Designing a minibinder for a Chryseobacterium cupin protein

How can a helical binder match a surface that mixes greasy rings, charged side chains and exposed backbone? Polar groups give up water when covered, so they generally need new partners, while nonpolar groups need a close fit. That is the problem posed by the strands and loops of this site on a cupin domain-containing protein from Chryseobacterium.

Target sequence: MSTSINNYIVKTEQKEWQPLIEKGIHYEGIFVKSLKFDPEQNRSTTILLKFEPGASYPYHNHPAGEELFILEGDAVIAGGNLKKGDYLYTPPSFKHSVTSENGCIILFIVPEEVEIL

Starting binder, 76 residues: NILKALRAELSIVRAEQQEAEKKLNKLEDEGSDSDEIEAAEDRLIEIGKTIISLFFSIYRARNAYEKKEKKKKKKQ

Structure prediction before any mutation:
């Protein structure tokens, strides 16, 4: 009994960027590509986010933490400067915002739904 | 135009978020009084609420603009 690997491969360049929408909120200047959908939570737990220059995500928490990797550009997260190739793990209760002056693309792994404060 | 004005306001408030977060980080790094840290965090939470409100306003303004453009194309 086998499952084709092609059911799990995501060719991200073949996907279209979509506006980031969470709980009816449209996040200006932020776009998303879904990489891994979790049917139990009815949400994507692994995504790419694209921040246009000057875009930011407001101060928030991840109840189960968050992992991220900068694929392109640069970002300021919790006052720390990150650039292409940088990785960050934010543990639960480590609140922060995300800002990108020049624009960026970030891989996010978010095991549980974000908490907007 | 209302959309341009809302985006300009969002840019200002996003800059306020960065400055407020720098202040919180500095207070935490210095081991400042817990009341002072809490007040700085409360400021960030309020700024976040303002940003979310602006996202909503921009979305509504964009939808109104798009409906107006679709009506113009149907009349042509």
């Amino acid at each position: 009994m086998s499952t084709s690997i092609n059911n799990y491969i995501v060719k991200t360049e073949q996907k279209e960027w979509q506006p980031l929408i969470e709980k009816g909120i449209h996040y200006e200047g932020i776009f998303v590509k879904s990489l891994k959908f979790d049917p139990e939570q009815n949400r994507s737990t692994t995504i790419l986010l694209k921040f246009e220059p000057g875009a930011s995500y407001p101060y928030h928490n991840h109840p189960a933490g968050e992992e991220l990797f900068i694929l392109e550009g640069d970002a300021v997260i919790a006052g720390g400067n990150l650039k292409k190739g940088d990785y960050l793990y934010t543990p639960p209760s480590f609140k922060h915002s995300v800002t990108s002056e020049n624009g960026c693309i970030i891989l996010f792994i978010v095991p549980e739904e974000v908490e907007i404060l | 135009n209302i959309l341009k004005a809302l985006r300009a306001e969002l840019s200002i408030v996003r800059a306020e978020q960065q400055e407020a977060e720098k202040k919180l980080n500095k207070l935490e790094d210095e081991g400042s009084d817990s009341d002072e840290i809490e007040a700085a965090e409360d400021r960030l939470i309020e700024i976040g609420k303002t940003i979310i409100s602006l996202f909503f306003s921009i979305y509504r303004a964009r939808n109104a603009y798009e409906k107006k453009e679709k009506k113009k194309k149907k009349k042509q």

All structures and binding outcomes here are a computer model's predictions about the interface, not measurements. Each round makes one or two swaps in the binder and is compared with the best design so far.

1. What happens with L44S and I51Y, where the original helix 2 residues rest on target Tyr59 and Pro58, respectively? Prediction: The pair is predicted to bind far worse than the start, and the model cannot place the binder reliably. Lost nonpolar contact at 44 or crowding at 51 could be responsible.

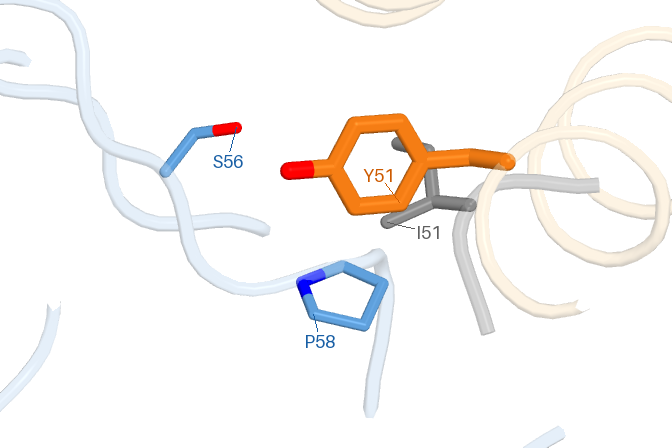
I51Y is overlaid on the earlier pose near target Ser56 and Pro58, with the old side chain gray, the new one orange and target residues blue. Dashes in these pictures mark polar contacts in a single prediction; some don't hold up in repeat predictions, and the text doesn't count them.

2. Gln18 on binder helix 1 lies against target Thr99. What does Q18E do? Prediction: Modelled binding is about the same, and the swap is not kept. The glutamate finds no lasting partner, suggesting that the glutamine's contact adds little.

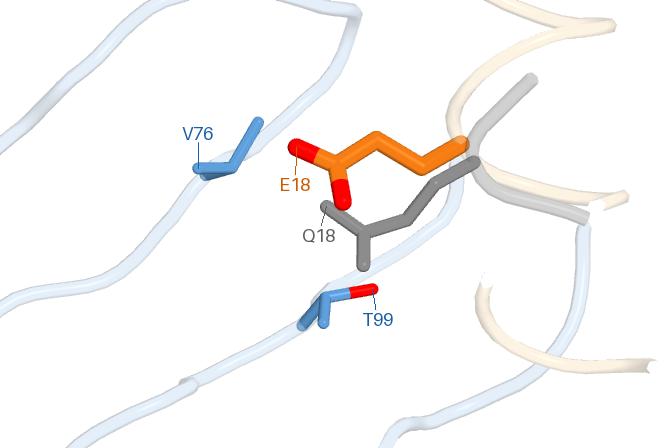
Q18E is shown with target Val76 and Thr99.

3. Binder Arg7 forms a salt bridge with target Glu28, while binder Phe55 covers target Ile25, Tyr27 and Glu28. How do R7Q and F55I fare? Prediction: They are predicted to weaken binding greatly. The glutamine hydrogen-bonds to target Glu28, the isoleucine meets target His26 and Tyr27, and binder Ile51 leaves target Pro58. Losing the charge pair, the broad ring or both may explain it.

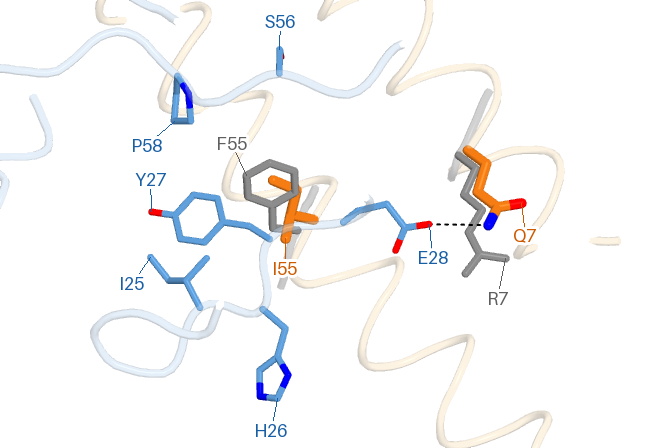
F55I and R7Q appear with target Ile25, His26, Tyr27 and Glu28.

4. Binder Glu21 hydrogen-bonds to target Ser97 and touches its neighbours Ala78 and His96; binder Leu24 grazes target Tyr59. What about E21Q with L24F? Prediction: This variant is far less likely to bind, by the model, and has no dependable pose. The amide may upset hydrogen bonding, or the ring may not fit.

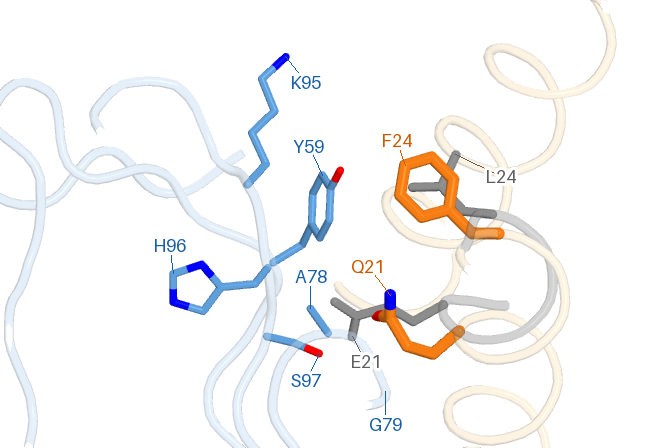
E21Q and L24F are shown near target Tyr59, Ala78, His96 and Ser97.

5. Binder Gln17 hydrogen-bonds to the backbone of target Tyr57 and Tyr59 and touches target Pro58 and Ser97. What comes of Q17N? Prediction: It is predicted to bind better and becomes the best design so far. The shorter amide hydrogen-bonds to target Ser97 instead. Binder Leu24 settles against target Tyr59, while binder Ile52 leaves target Tyr27. A shorter polar group may let helix 1 sit more comfortably.

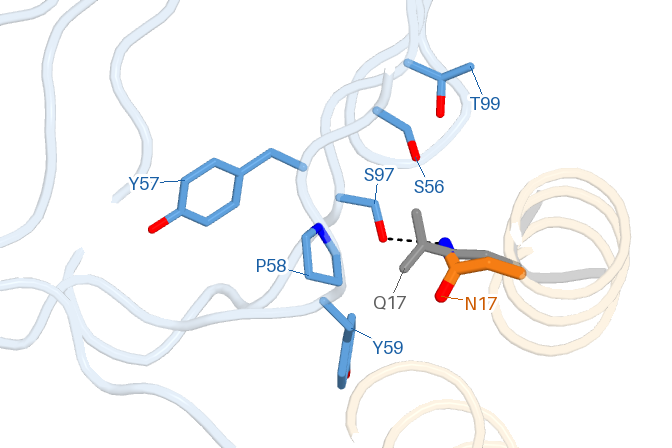
Q17N is shown among target Tyr57, Pro58, Tyr59 and Ser97.

6. What if N17V replaces that new partner of target Ser97? Prediction: The swap is predicted to weaken binding sharply, so asparagine stays. Valine touches target Thr99, but both it and binder Glu21 lack the hydrogen bond to the side chain of target Ser97. New packing elsewhere apparently cannot compensate.

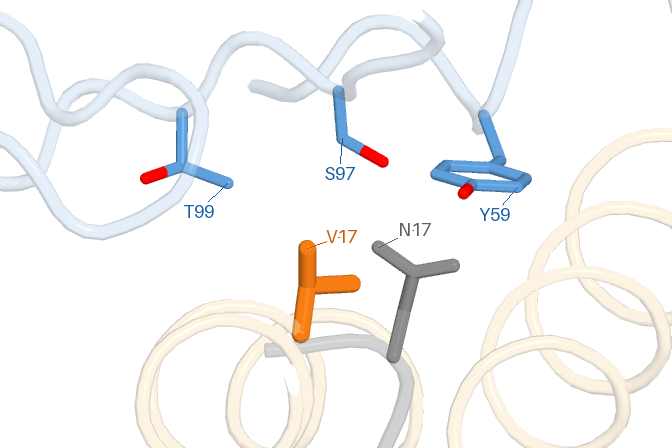
N17V appears beside target Tyr59, Ser97 and Thr99.

7. Leu10 on binder helix 1 leans on target Glu28. How does L10N do? Prediction: It is predicted to bind far worse, with no reliable placement. Leucine probably supplies nonpolar cover for the glutamate's carbon chain, which a small amide provides poorly.

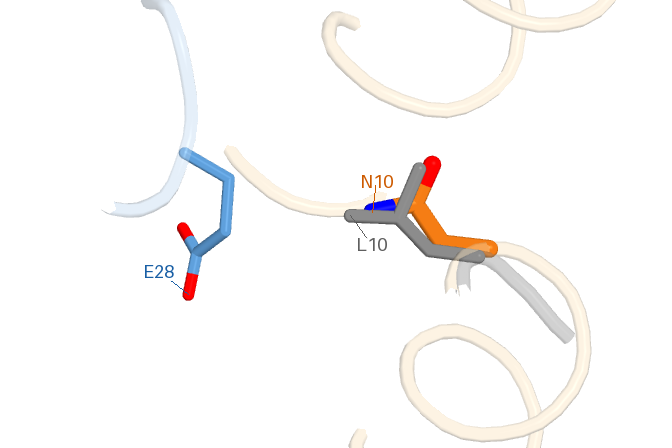
L10N is overlaid on the earlier pose beside target Glu28.

8. Lys75, near the end of binder helix 2, has no consistent target contact. Does K75N matter? Prediction: Expected binding is essentially unchanged, and the swap is left behind. Asparagine also finds no partner, as suits a position outside the interface.

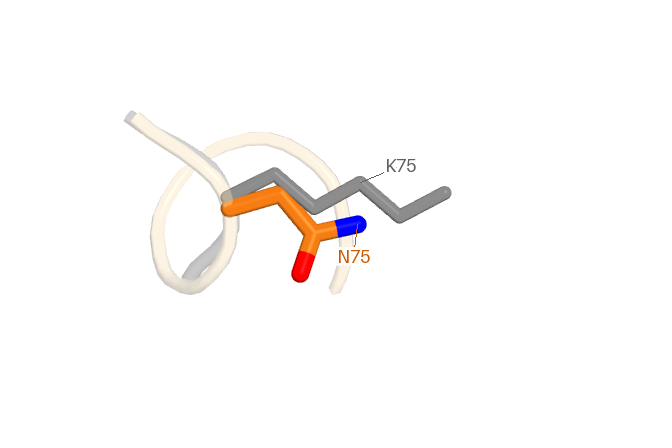
K75N is shown with no target residue close enough to draw.

9. Binder Glu21 hydrogen-bonds to target Ser97, and binder Leu44 rests on target Tyr59. What follows from E21I and L44M? Prediction: Binding becomes far less likely, by the model, and the pose is uncertain. Isoleucine's side chain cannot make those hydrogen bonds, a plausible cause, though methionine may contribute.

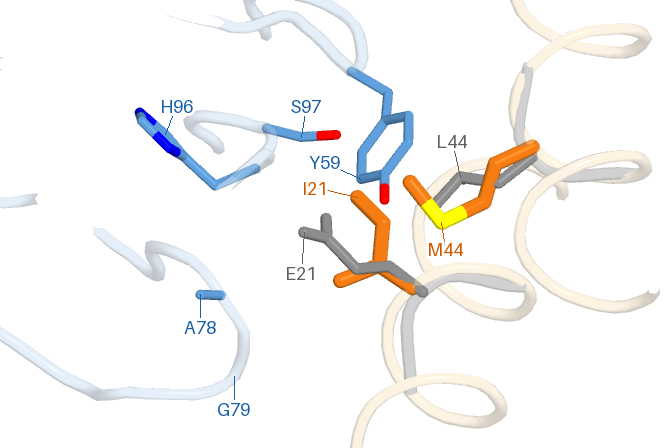
E21I and L44M are overlaid on the earlier pose near target Tyr59 and Ser97.

10. On binder helix 2, Ile51 meets target Pro58 and Ile58 meets target Glu28. What do I51V and I58R do? Prediction: Together they are predicted to bind much worse. No trustworthy pose emerges to show whether arginine pairs with the glutamate. Either swap may remove useful nonpolar packing.

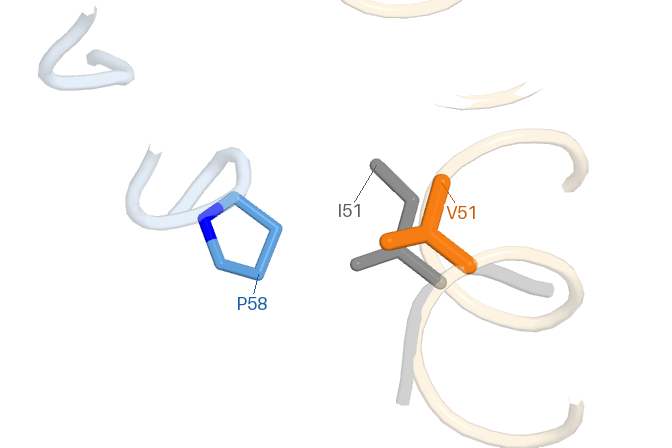
I51V is overlaid on the earlier pose beside target Pro58.

11. Binder Lys49 only brushes target Leu117. What is the effect of K49R? Prediction: Computed binding stays about level, so lysine remains. Arginine lies against that leucine and hydrogen-bonds to its backbone; the contacts do not explain why this brings no gain.

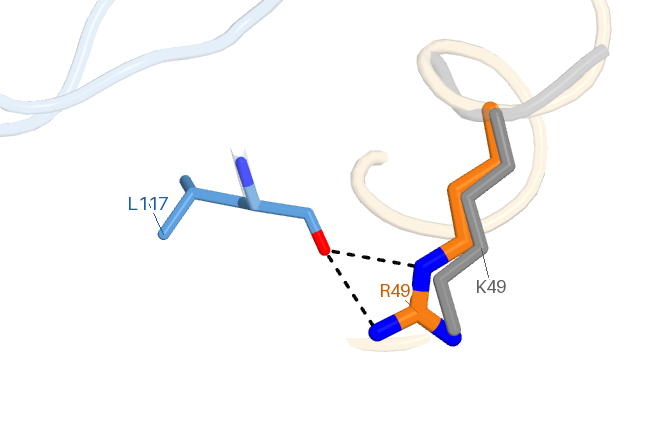
K49R appears with target Leu117.

12. How do E21Q and I51N fare, changing the binder's hydrogen-bond partner for target Ser97 and a contact with target Pro58? Prediction: They are predicted to weaken binding severely, leaving no convincing pose. Either a poorer acceptor at 21 or a polar group against proline could be costly. Each replacement of binder Glu21 has had a companion swap, so its own effect remains unresolved.

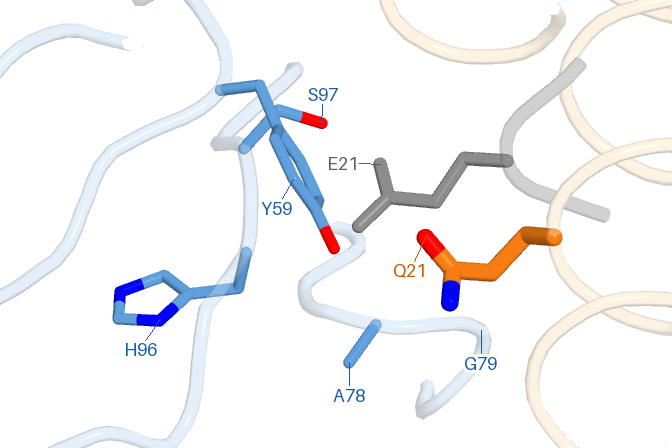
E21Q is shown near target Ala78, His96 and Ser97.

13. Binder Gly48 skims target Pro58, and binder Phe56 covers target Gly24 and Ile25. What about G48I with F56Y? Prediction: The variant is predicted to bind far worse. Isoleucine reaches target Pro58, Tyr59 and Leu117, but the new tyrosine holds no contact. Binder Asn25 and Glu41 lose their hydrogen bonds to target Ala78 and Tyr59, respectively. Bulk at 48 may wedge the surfaces apart, though the loss at 56 could also matter.

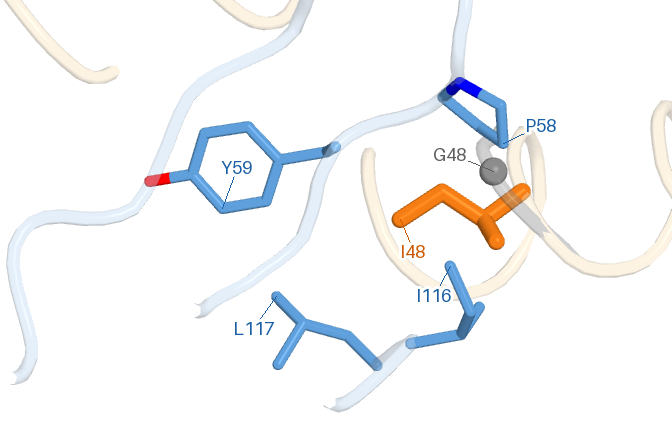
G48I appears among target Pro58, Tyr59, Ile116 and Leu117.

14. Binder Ile52 touches target Ile25. What does I52V change? Prediction: It is about as likely to bind, by the model, and is not adopted. Valine keeps the contact, so the extra carbon seems dispensable.

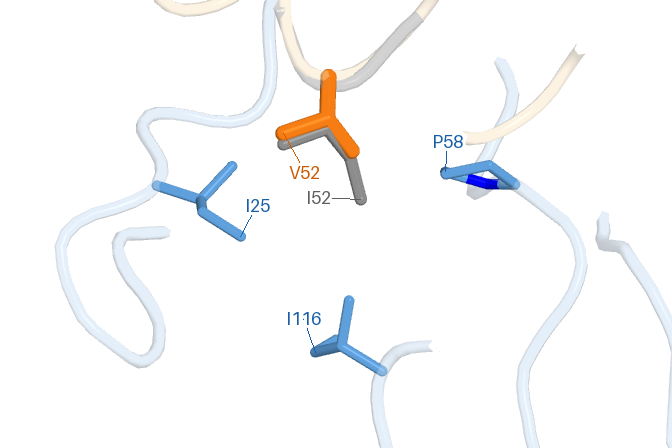
I52V is shown with target Ile25, Pro58 and Ile116.

15. Binder Arg14 hydrogen-bonds to target Glu28 and Ser56 and lies along target Ala55. Binder Glu41 hydrogen-bonds to target Tyr59 and forms a salt bridge with target Lys95. What happens with R14L and E41M? Prediction: The pair is predicted to bind far worse. Leucine merely touches target Ser56, and methionine hardly reaches the glutamate's partners. Stripping polar links from both helices is the likely cause.

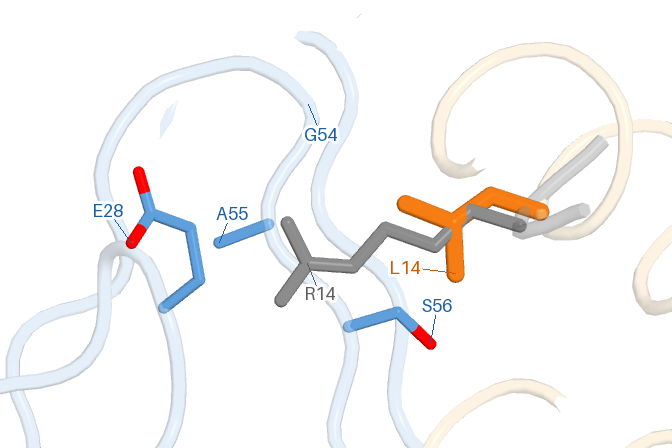
R14L appears near target Glu28, Ala55 and Ser56.

16. What if R14Y replaces that same arginine, while I45L alters a binder contact with target Tyr59 and Leu117? Prediction: Binding is less likely, by the model. Leucine preserves both contacts. Tyrosine lies on target Ala55 and Ser56 and bonds to the serine's backbone, but lacks arginine's bonds to that serine's side chain and the backbone of target Glu28. This thinner network may account for the decline.

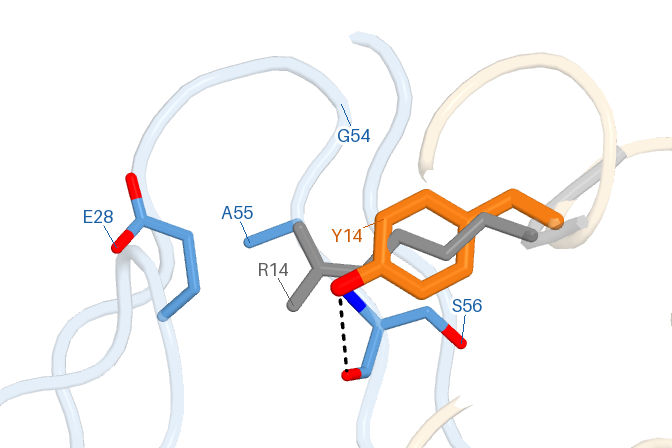
R14Y is shown with target Glu28, Ala55 and Ser56.

17. Binder Glu41 engages target Tyr59 and Lys95, while the binder's own Tyr59 rests on target His26. How do E41M and Y59F do? Prediction: They are predicted to weaken binding. Phenylalanine retains the histidine contact, whereas methionine touches target Lys95 with neither salt bridge nor hydrogen bond. That points to position 41 without isolating it.

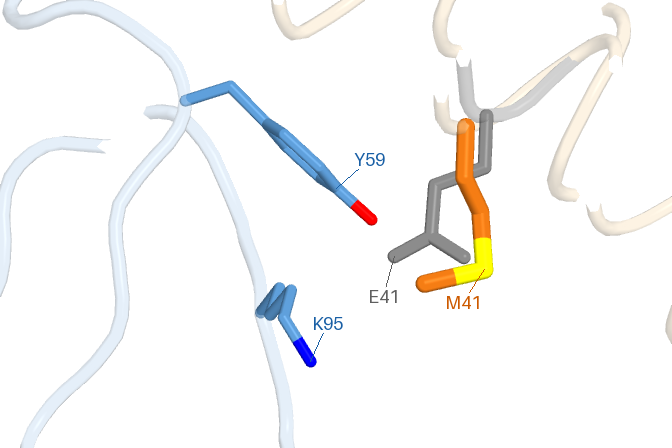
E41M appears beside target Tyr59 and Lys95.

18. Binder Gly48 scarcely meets target Pro58, and binder Phe55 spans the target loop from Ile25 to Glu28. What comes of G48A and F55W? Prediction: The design is predicted to bind much worse and cannot be placed with confidence. Both swaps add bulk, so crowding at either position is plausible.

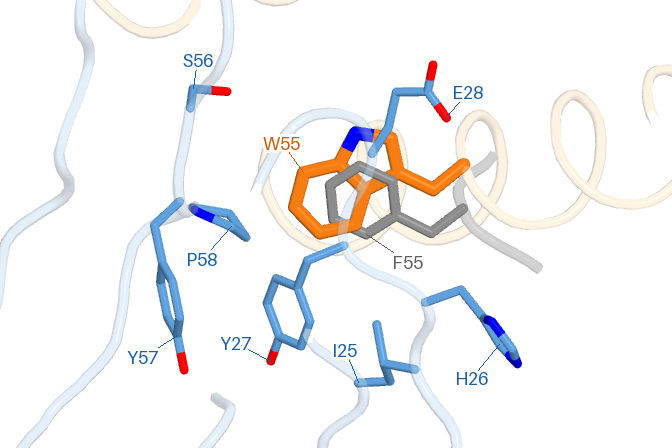
F55W is shown with target Ile25 through Glu28 and Ser56 through Pro58.

19. Binder Gln18 now only grazes target Val76 and Thr99, and binder Arg62 forms a salt bridge with target Glu28. What do Q18L and R62K do? Prediction: They are predicted to strengthen binding, and both are kept. Leucine nestles against target Val76 and Thr99, while lysine preserves the salt bridge. Binder Glu21 and Asn25 both gain packing against target Ala78, whose backbone hydrogen bond passes from the asparagine to the glutamate. Better nonpolar contact at 18 is a likely reason, though neither swap is tested alone.

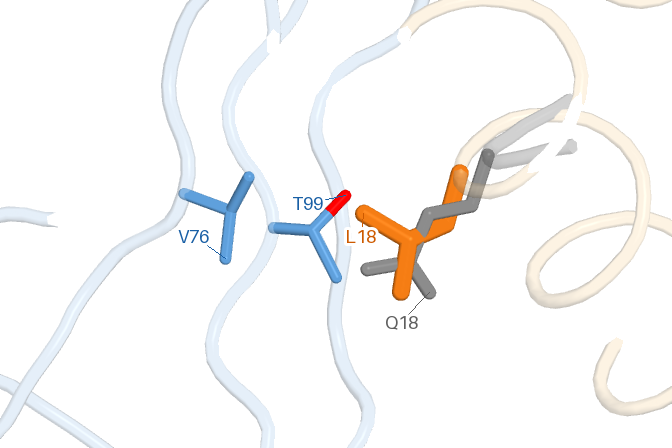
Q18L appears with target Val76 and Thr99.

The best design overall carries Q17N, Q18L and R62K. It is predicted to bind far better than the start, with a confidently modelled interface.

Final sequence: NILKALRAELSIVRAENLEAEKKLNKLEDEGSDSDEIEAAEDRLIEIGKTIISLFFSIYRAKNAYEKKEKKKKKKQ

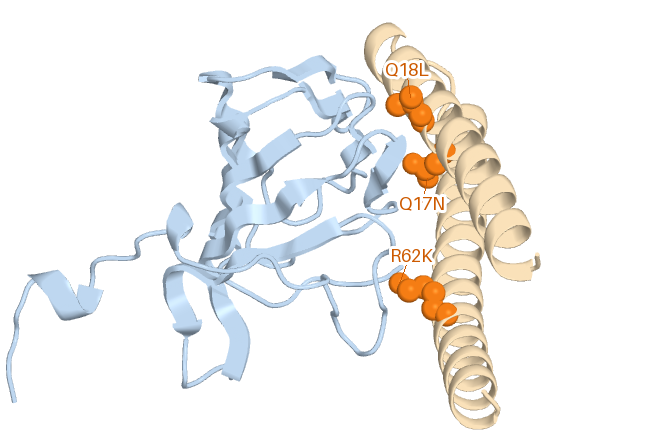
The final complex shows the target in pale blue and the binder in pale orange, with side chains that differ from the start as orange spheres.

What does this target want from a binder? On helix 1, the predictions favor arginine at 14 to bond with target Ser56 and the backbone of target Glu28, and asparagine at 17 and probably glutamate at 21 to bond with target Ser97. Leucine at 18 appears to suit target Val76 and Thr99. Around target Glu28, they favor positive charges at binder positions 7 and 62, with nonpolar support from 10 and 58.

On helix 2, they favor glutamate at 41 for target Tyr59 and Lys95, aliphatic side chains at 44, 45, 51 and 52 over target Tyr59, Pro58 and Ile25, and aromatic rings at 55, 56 and 59 along the target loop from Gly24 to Glu28.

The clearest things to avoid, by the model, are a small polar residue at 10 and valine at 17. Paired swaps also argue, less directly, against enlarging binder Gly48, reshaping positions 51 and 55, or removing the charged groups at 14, 21 and 41.